Side-chain substitutions in a minibinder against a DUF4303 domain-containing protein

The binder covers a surface built from helices, strands and loops on a DUF4303 domain-containing protein from Gammaproteobacteria. Acidic side chains are scattered across this surface, among aromatic rings and a few basic groups. The 66-residue minibinder meets it mainly through its first helix, its third helix and a C-terminal loop.

Target sequence: MEPIKKDELVEALVSAAIPSVENFFKEHAGERFFGLAVEILAEEGYFHVGASSEESFQSTIDSYSKSGESMEEIMGEGIRWNNQEWQYFDLNYDCMIWQEKWKSTLEKLNKYKEHMRNLTDSEWDAAQEEFSALFQSAGEEAYRQIIDSGVLNSVTKTHDFRSWVFEHHDVF

Starting binder sequence: MSGKELFILKDVIAEIVKNHNYETARFLVEAILDFLFDEGLITEEQVDEMYDVFDRAAHSKFGPQR

A model of the two together, with the target as the first chain:
């Protein structure tokens, strides 16, 4: 059994992510965002979008300040620019728009996962490596298309706003 | 554990997070990983990897836990 084709996967990701991201920012129109991160869990076939605003980050500042962390540490790469610290870690979780748009593709991926469970361990390793490479490549291309779509144009951004895409094992 | 077996365990962890509150999900995952480790079925490095899977899934559902 062959997994989904790359072009189909890219189209599915973009088609689901753009309206989901658009809706999230509409619901948070009063916030000033400093970051958006797309994290790819390639082995698992998961694509999530996170975002952070000065308003949502304030509770993180308060918590770390109370624990004795300096503002320099809080505003650095380990906290402010670390998507694991963000309140809006995964915009797609419990998002009905994402769920409806992603459903048919998720069903295909789940069917492929079921097929993989019937493979020998060596066959599984090879198939998993191929799938992970496919998903990573599709996710990176989907990220580029999402950014190029202009979906973020209406988002209120800080002067140092950043967006990026990464695979979760790359965070070290 | 083999890569295939670890992948199945990742699915179990995700399902536990989906179906329980944070405290219950954490308890169940800890119990499973403690058992597997005590039986010599999973390495310390693999336990750490499974906790990372749990933390990411929990973060998606419940937000940051500190």
């Amino acid at each position: 059994m062959e997994p989904i084709k790359k072009d189909e996967l890219v189209e599915a990701l973009v088609s689901a992510a753009i309206p989901s991201v658009e809706n999230f920012f509409k619901e948070h129109a009063g916030e000033r965002f400093f970051g958006l991160a797309v994290e790819i869990l390639a082995e698992e076939g998961y694509f999530h979008v996170g975002a952070s605003s000065e308003e949502s980050f304030q509770s993180t500042i308060d918590s770390y300040s109370k624990s004795g962390e300096s503002m320099e540490e809080i505003m650095g790469e380990g906290i402010r620019w670390n998507n694991q610290e963000w309140q809006y870690f995964d915009l797609n979780y419990d998002c009905m728009i994402w769920q409806e748009k992603w459903k048919s593709t998720l069903e295909k991926l789940n069917k492929y996962k079921e097929h993989m469970r019937n493979l020998t361990d060596s066959e599984w390793d090879a198939a998993q490596e191929e799938f992970s490479a496919l998903f990573q490549s599709a996710g990176e291309e989907a990220y580029r298309q999402i950014i190029d779509s202009g979906v973020l144009n209406s988002v209120t951004k800080t002067h140092d706003f950043r967006s990026w895409v990464f695979e979760h094992h790359d965070v070290f | 554990m083999s890569g295939k077996e670890l992948f199945i365990l990742k699915d179990v962890i995700a399902e536990i997070v989906k179906n329980h509150n944070y405290e219950t999900a954490r308890f169940l995952v800890e119990a499973i990983l403690d058992f597997l480790f005590d039986e010599g079925l999973i390495t310390e490095e693999q336990v750490d990897e499974m906790y990372d899977v749990f933390d990411r899934a929990a973060h998606s559902k419940f937000g940051p836990q500190r």

All structures and binding effects described here come from computation, not experiment. Each variant makes one substitution in the template, meaning the best design so far, and is compared with that template.

1. K61→Q, in the binder's third helix, is predicted to impair binding. Lysine lies against the target's Y93, and glutamine keeps that contact and adds a hydrogen bond to it. However, the positive charge is gone, as is a salt bridge from binder R66 to target E85. The new bond apparently does not make up the difference, so K61 stays.

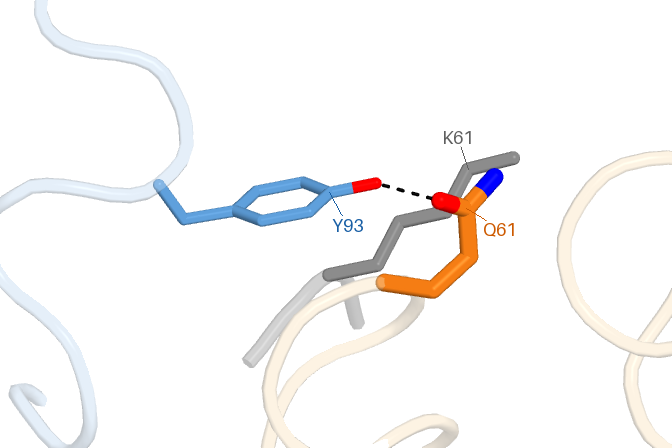
K61→Q beside target Y93, with the old side chain in gray, the new one in orange and the target in blue. In every panel, a dashed line is a polar contact in that particular model; the text counts only contacts that most of the models share.

2. G3→M, in the first helix, ranks about level with the template. Glycine only grazes the target's W124 and D125, while methionine rests against W124. Nearby, binder F7 trades contact with target K113 for Q128. Extra nonpolar surface here brings no evident benefit and is not adopted.

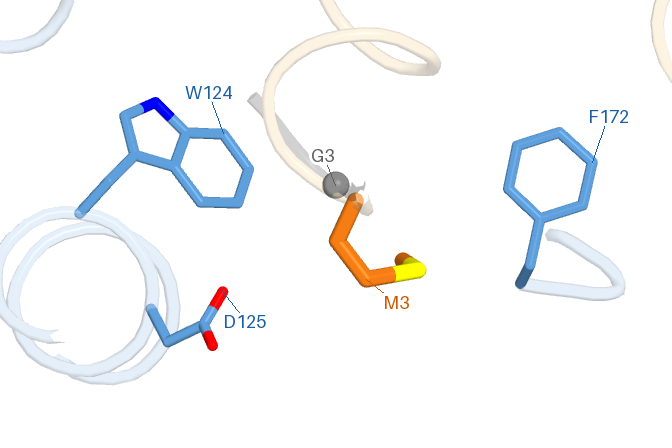
G3→M with target W124, D125 and F172.

3. F7→P is expected to reduce affinity sharply. The phenylalanine, in the first helix, sits against the target's E44, K113 and W124, whereas proline scarcely reaches W124. Binder K4 also loses its hold on target R117. Proline lacks a backbone NH and tends to distort helices, so the cost may reflect both lost packing and a disturbed helix.

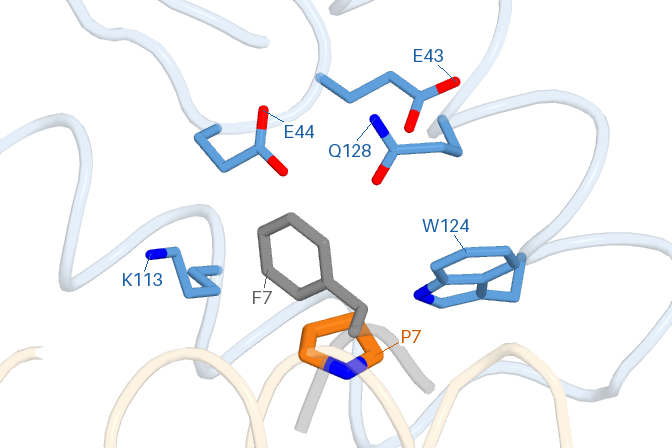
F7→P among target E43, E44, K113, W124 and Q128.

4. With K4→R, predicted binding is essentially unchanged. This first-helix lysine donates hydrogen bonds to the backbone of target R117 and L119 and lies along R117 and W124. Arginine keeps the R117 backbone bond and the W124 contact, and gives up the L119 bond while forming a salt bridge with target D121. Either long, positive donor seems to serve, and lysine remains.

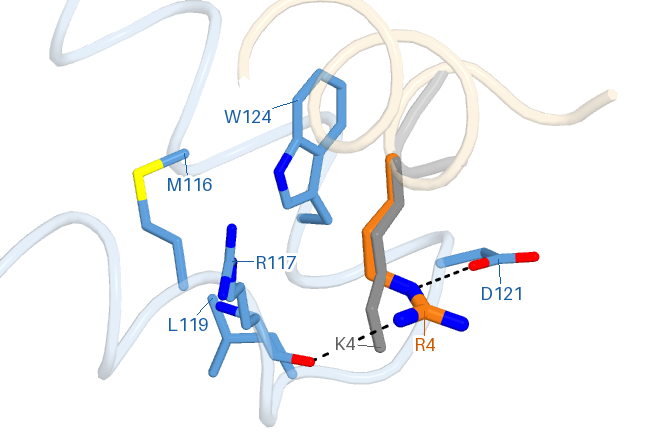
K4→R with target M116, R117, L119, D121 and W124.

5. F7→L is neither superior nor inferior by the score. Leucine still touches the target's E44 and W124, and meets E43 in place of K113. An aromatic ring thus appears unnecessary if a helix-compatible hydrophobic side chain fills the space. The template keeps F7.

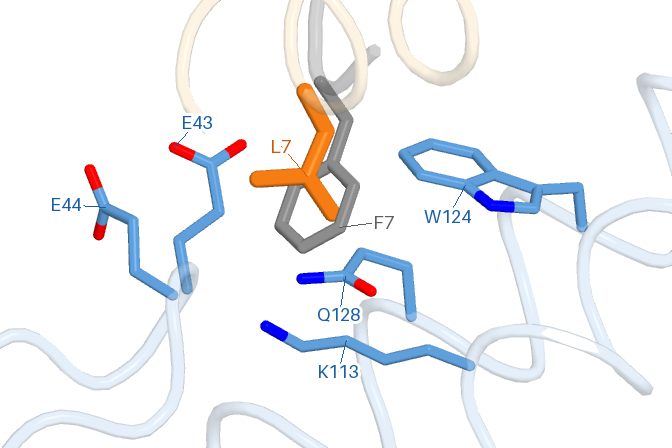
F7→L among target E43, E44, K113, W124 and Q128.

6. V53→F, in the third helix, is expected to enhance affinity. Valine is too short to do more than brush the target's E44, but phenylalanine settles against both E44 and Y46, probably filling space that was left open. Binder K10 also gains a salt bridge with target E44, although binder E49 comes near the like charge of target D170. This variant becomes the template.

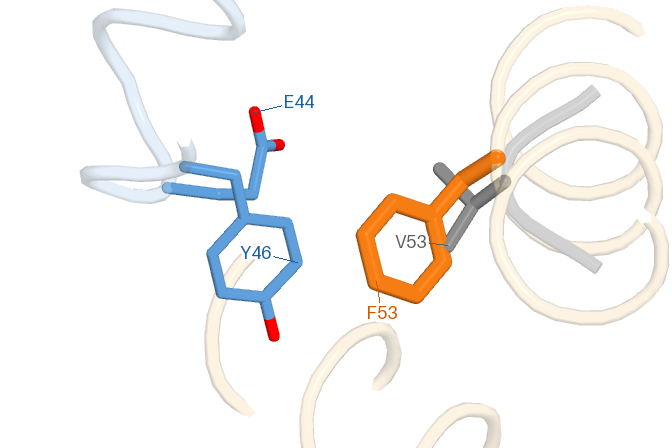
V53→F next to target E44 and Y46.

7. R56→Q is predicted to improve binding greatly. In the template, this third-helix arginine forms a salt bridge with the target's E39, hydrogen-bonds to H168 and presses against L41, Q84 and H168. Glutamine gives up the salt bridge, stays against L41 and H168, and hydrogen-bonds to Q84. Binder E49 is also no longer close to target D170. A smaller, neutral side chain may fit better here and cost less to strip of water, which would show how a salt bridge can be worth losing. Q56 joins F53 in the template.

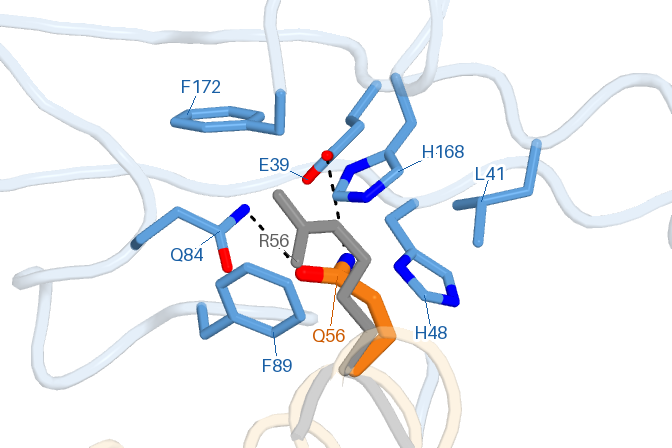
R56→Q with target E39, L41, H48, Q84, F89, H168 and F172.

8. The D52→Y variant is expected to be a much weaker binder. Aspartate, in the third helix, both touches the target's H168 and hydrogen-bonds to it. Tyrosine keeps the touch but loses the bond and the negative charge, and binder F53 parts from target Y46. A bulky ring seems a poor replacement for this short polar contact.

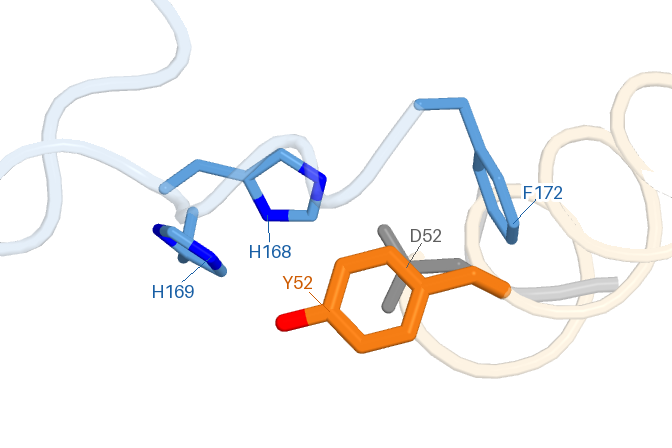
D52→Y near target H168, H169 and F172.

9. D52→L also ranks far worse. Leucine leaves the target's H168 altogether and rests on F172, while binder F53 again loses target Y46. The new hydrophobic contact apparently cannot replace what the carboxylate provides, and D52 stays.

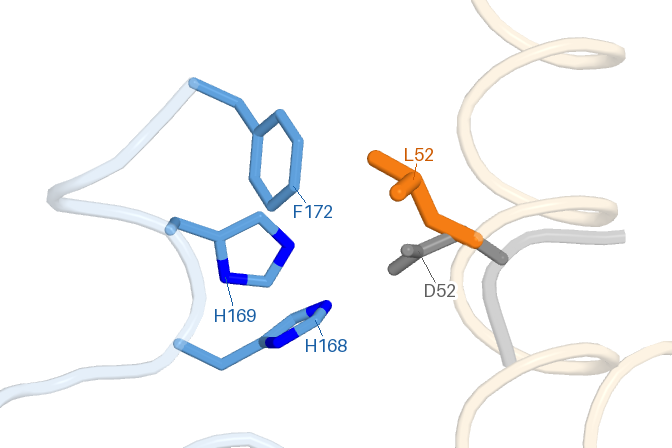
D52→L near target H168, H169 and F172.

10. H59→S makes little difference to predicted affinity. Histidine, in the third helix, lies against the target's Q84 and F89, and serine retains only F89. The contact with Q84 therefore seems to contribute little from this position. With no gain on offer, the template is unchanged.

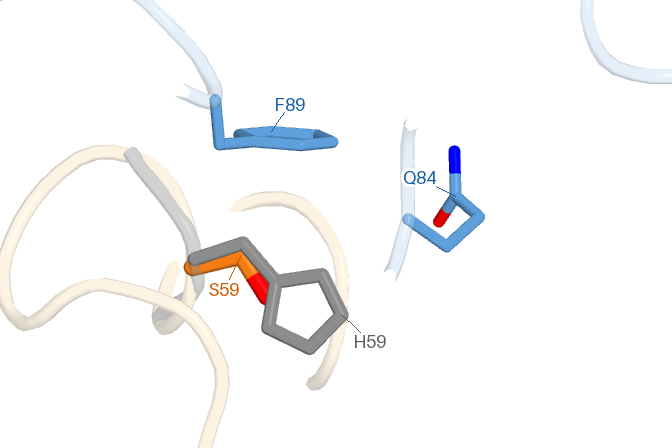
H59→S beside target Q84 and F89.

11. D52→N is predicted to impair binding severely. Asparagine keeps a hydrogen bond to the target's H168, adds bonds to the backbone of H169 and D170, and leans on D170 instead of H168. Counting hydrogen bonds would not explain the result. Asparagine nearly matches aspartate in size, and like tyrosine and leucine it is neutral, so the negative charge is probably what matters, perhaps through its attraction to the histidine.

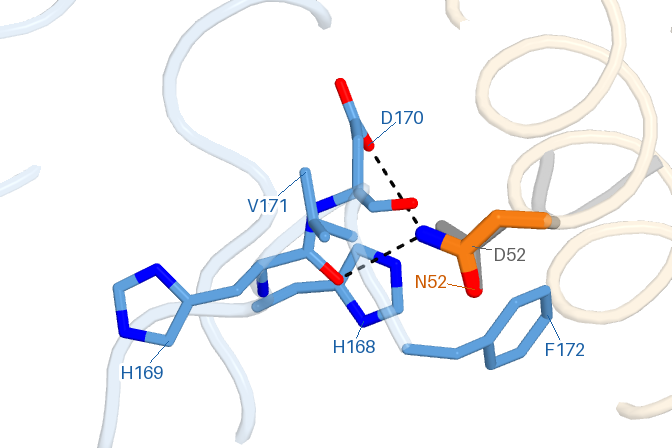
D52→N with target H168, H169, D170, V171 and F172.

12. K61→V is inferior to the template by the score. Valine touches the target's Y93, as lysine does, but contacts slip elsewhere, between binder K4 and target R117 and between binder P64 and target E85. Valine is uncharged, short and less comfortable in a helix, and any of these could contribute.

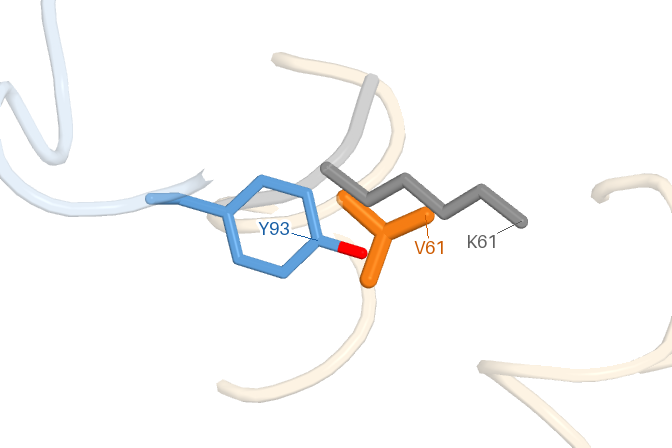
K61→V beside target Y93.

13. K4→L is expected to reduce affinity substantially. Leucine preserves the packing against the target's R117 and W124, but cannot donate hydrogen bonds to the backbone of R117 and L119. In addition, binder E49 and D52 end up near the negative target D170, and binder F7 loses target E44. Lysine's charged tip seems to supply something that packing alone does not.

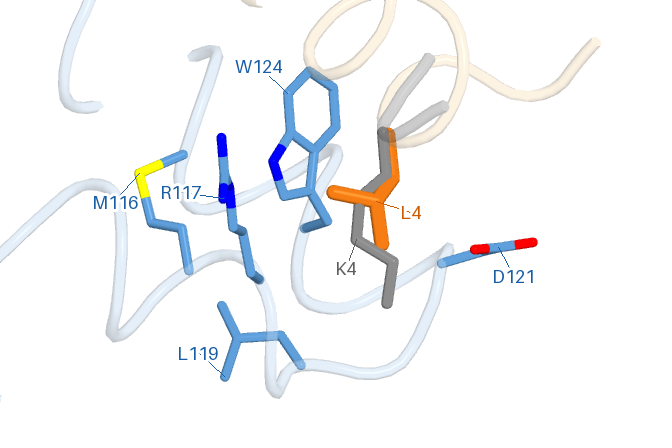
K4→L with target M116, R117, L119, D121 and W124.

14. K4→M likewise yields a much weaker predicted binder. Methionine resembles lysine in length and flexibility and also lies against the target's R117 and W124, yet the backbone hydrogen bonds vanish. Binder E49 and D52 again approach target D170. Since arginine is tolerated and both nonpolar replacements are costly, position 4 appears to need a positively charged donor.

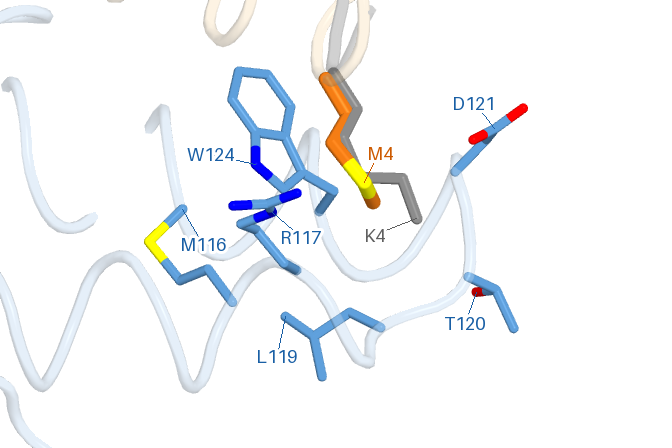
K4→M with target M116, R117, L119, T120, D121 and W124.

15. K61→M ranks worse than the template. Methionine maintains the contact with the target's Y93, while binder P64 shifts from target E85 to Q87. Glutamine, valine and methionine all touch Y93 and all fall short, so that contact does not explain lysine's advantage. Its positive charge may be favored by the aromatic ring or by the acidic surroundings.

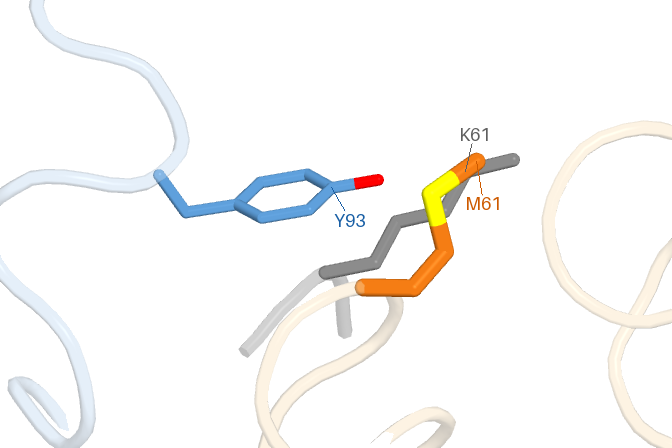
K61→M beside target Y93.

16. For F53→R, expected affinity is about the same. Arginine keeps phenylalanine's packing against the target's E44 and Y46, adding a salt bridge to the former and a hydrogen bond to the latter. Meanwhile, binder D11 comes near the like-charged target E44. Reaching both target residues seems to matter more than being aromatic, and F53 is retained.

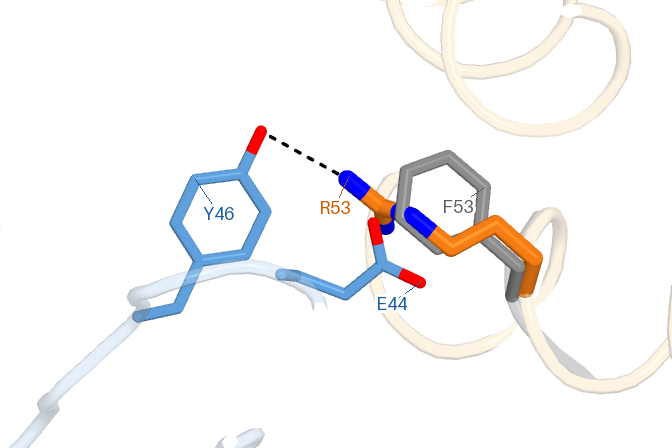
F53→R next to target E44 and Y46.

17. S60→K, in the third helix, is predicted to impair binding. Serine hydrogen-bonds to the target's D90 and nestles against D90 and Y93. Lysine, despite its complementary charge, loses D90 and lies against F89 and Y93, and binder F53 loses target Y46. The longer side chain probably overshoots a partner that a small hydroxyl meets well.

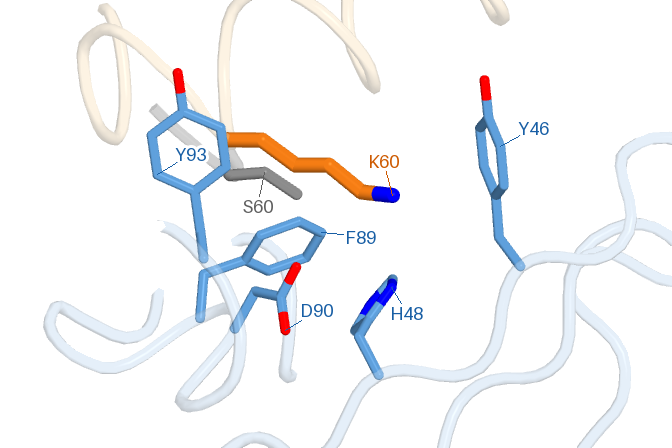
S60→K with target Y46, H48, F89, D90 and Y93.

18. F7→I ranks on a par with the template. Isoleucine keeps the target's W124 and picks up E43 in place of E44 and K113. Elsewhere, binder F53 gains target L41, and binder D52 no longer presses on target H168. As with leucine, a sizeable aliphatic side chain on W124 seems sufficient, and F7 stays.

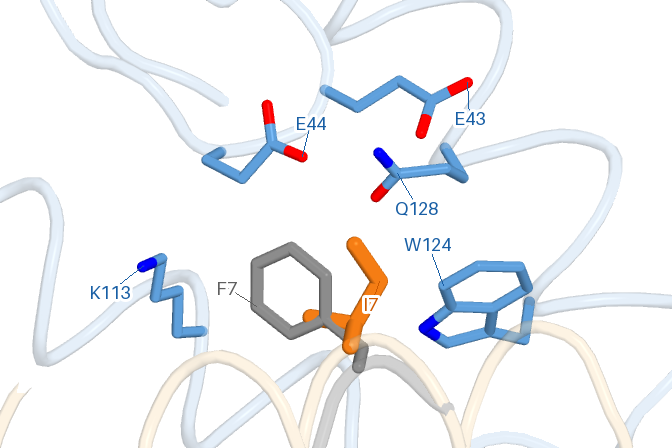
F7→I among target E43, E44, K113, W124 and Q128.

The best design overall carries V53→F and R56→Q. It ranks far better than the starting binder, and its interface is predicted with confidence.

Final binder sequence: MSGKELFILKDVIAEIVKNHNYETARFLVEAILDFLFDEGLITEEQVDEMYDFFDQAAHSKFGPQR

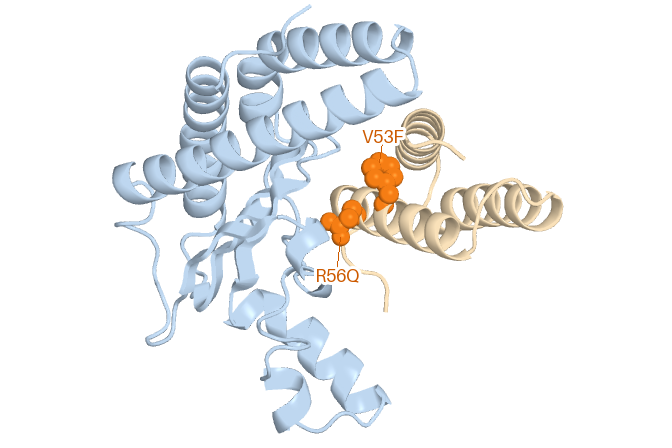
The final complex, with the target in pale blue, the binder in pale orange and the side chains that differ from the start as orange spheres.

On the binder's first helix, the predictions favor a positive hydrogen-bond donor, lysine or arginine, at position 4 to meet the backbone around target R117. They also favor a substantial hydrophobic side chain at position 7 against target W124, whether phenylalanine, leucine or isoleucine. Binder K10 and D11 form salt bridges with the target's E43/E44 and R117, respectively, but their importance is untested.

On the third helix, the predictions favor aspartate at 52 beside target H168, a side chain at 53 large enough to reach target E44 and Y46, and glutamine over arginine at 56, between target L41, Q84 and H168. Serine is preferred at 60 for target D90, and lysine at 61 against target Y93. Positions 3 and 59 tolerate the changes tried. The substitutions to avoid, by these predictions, are those that remove the charge at 4, 52 or 61, put proline at 7, or place a long side chain such as lysine at 60.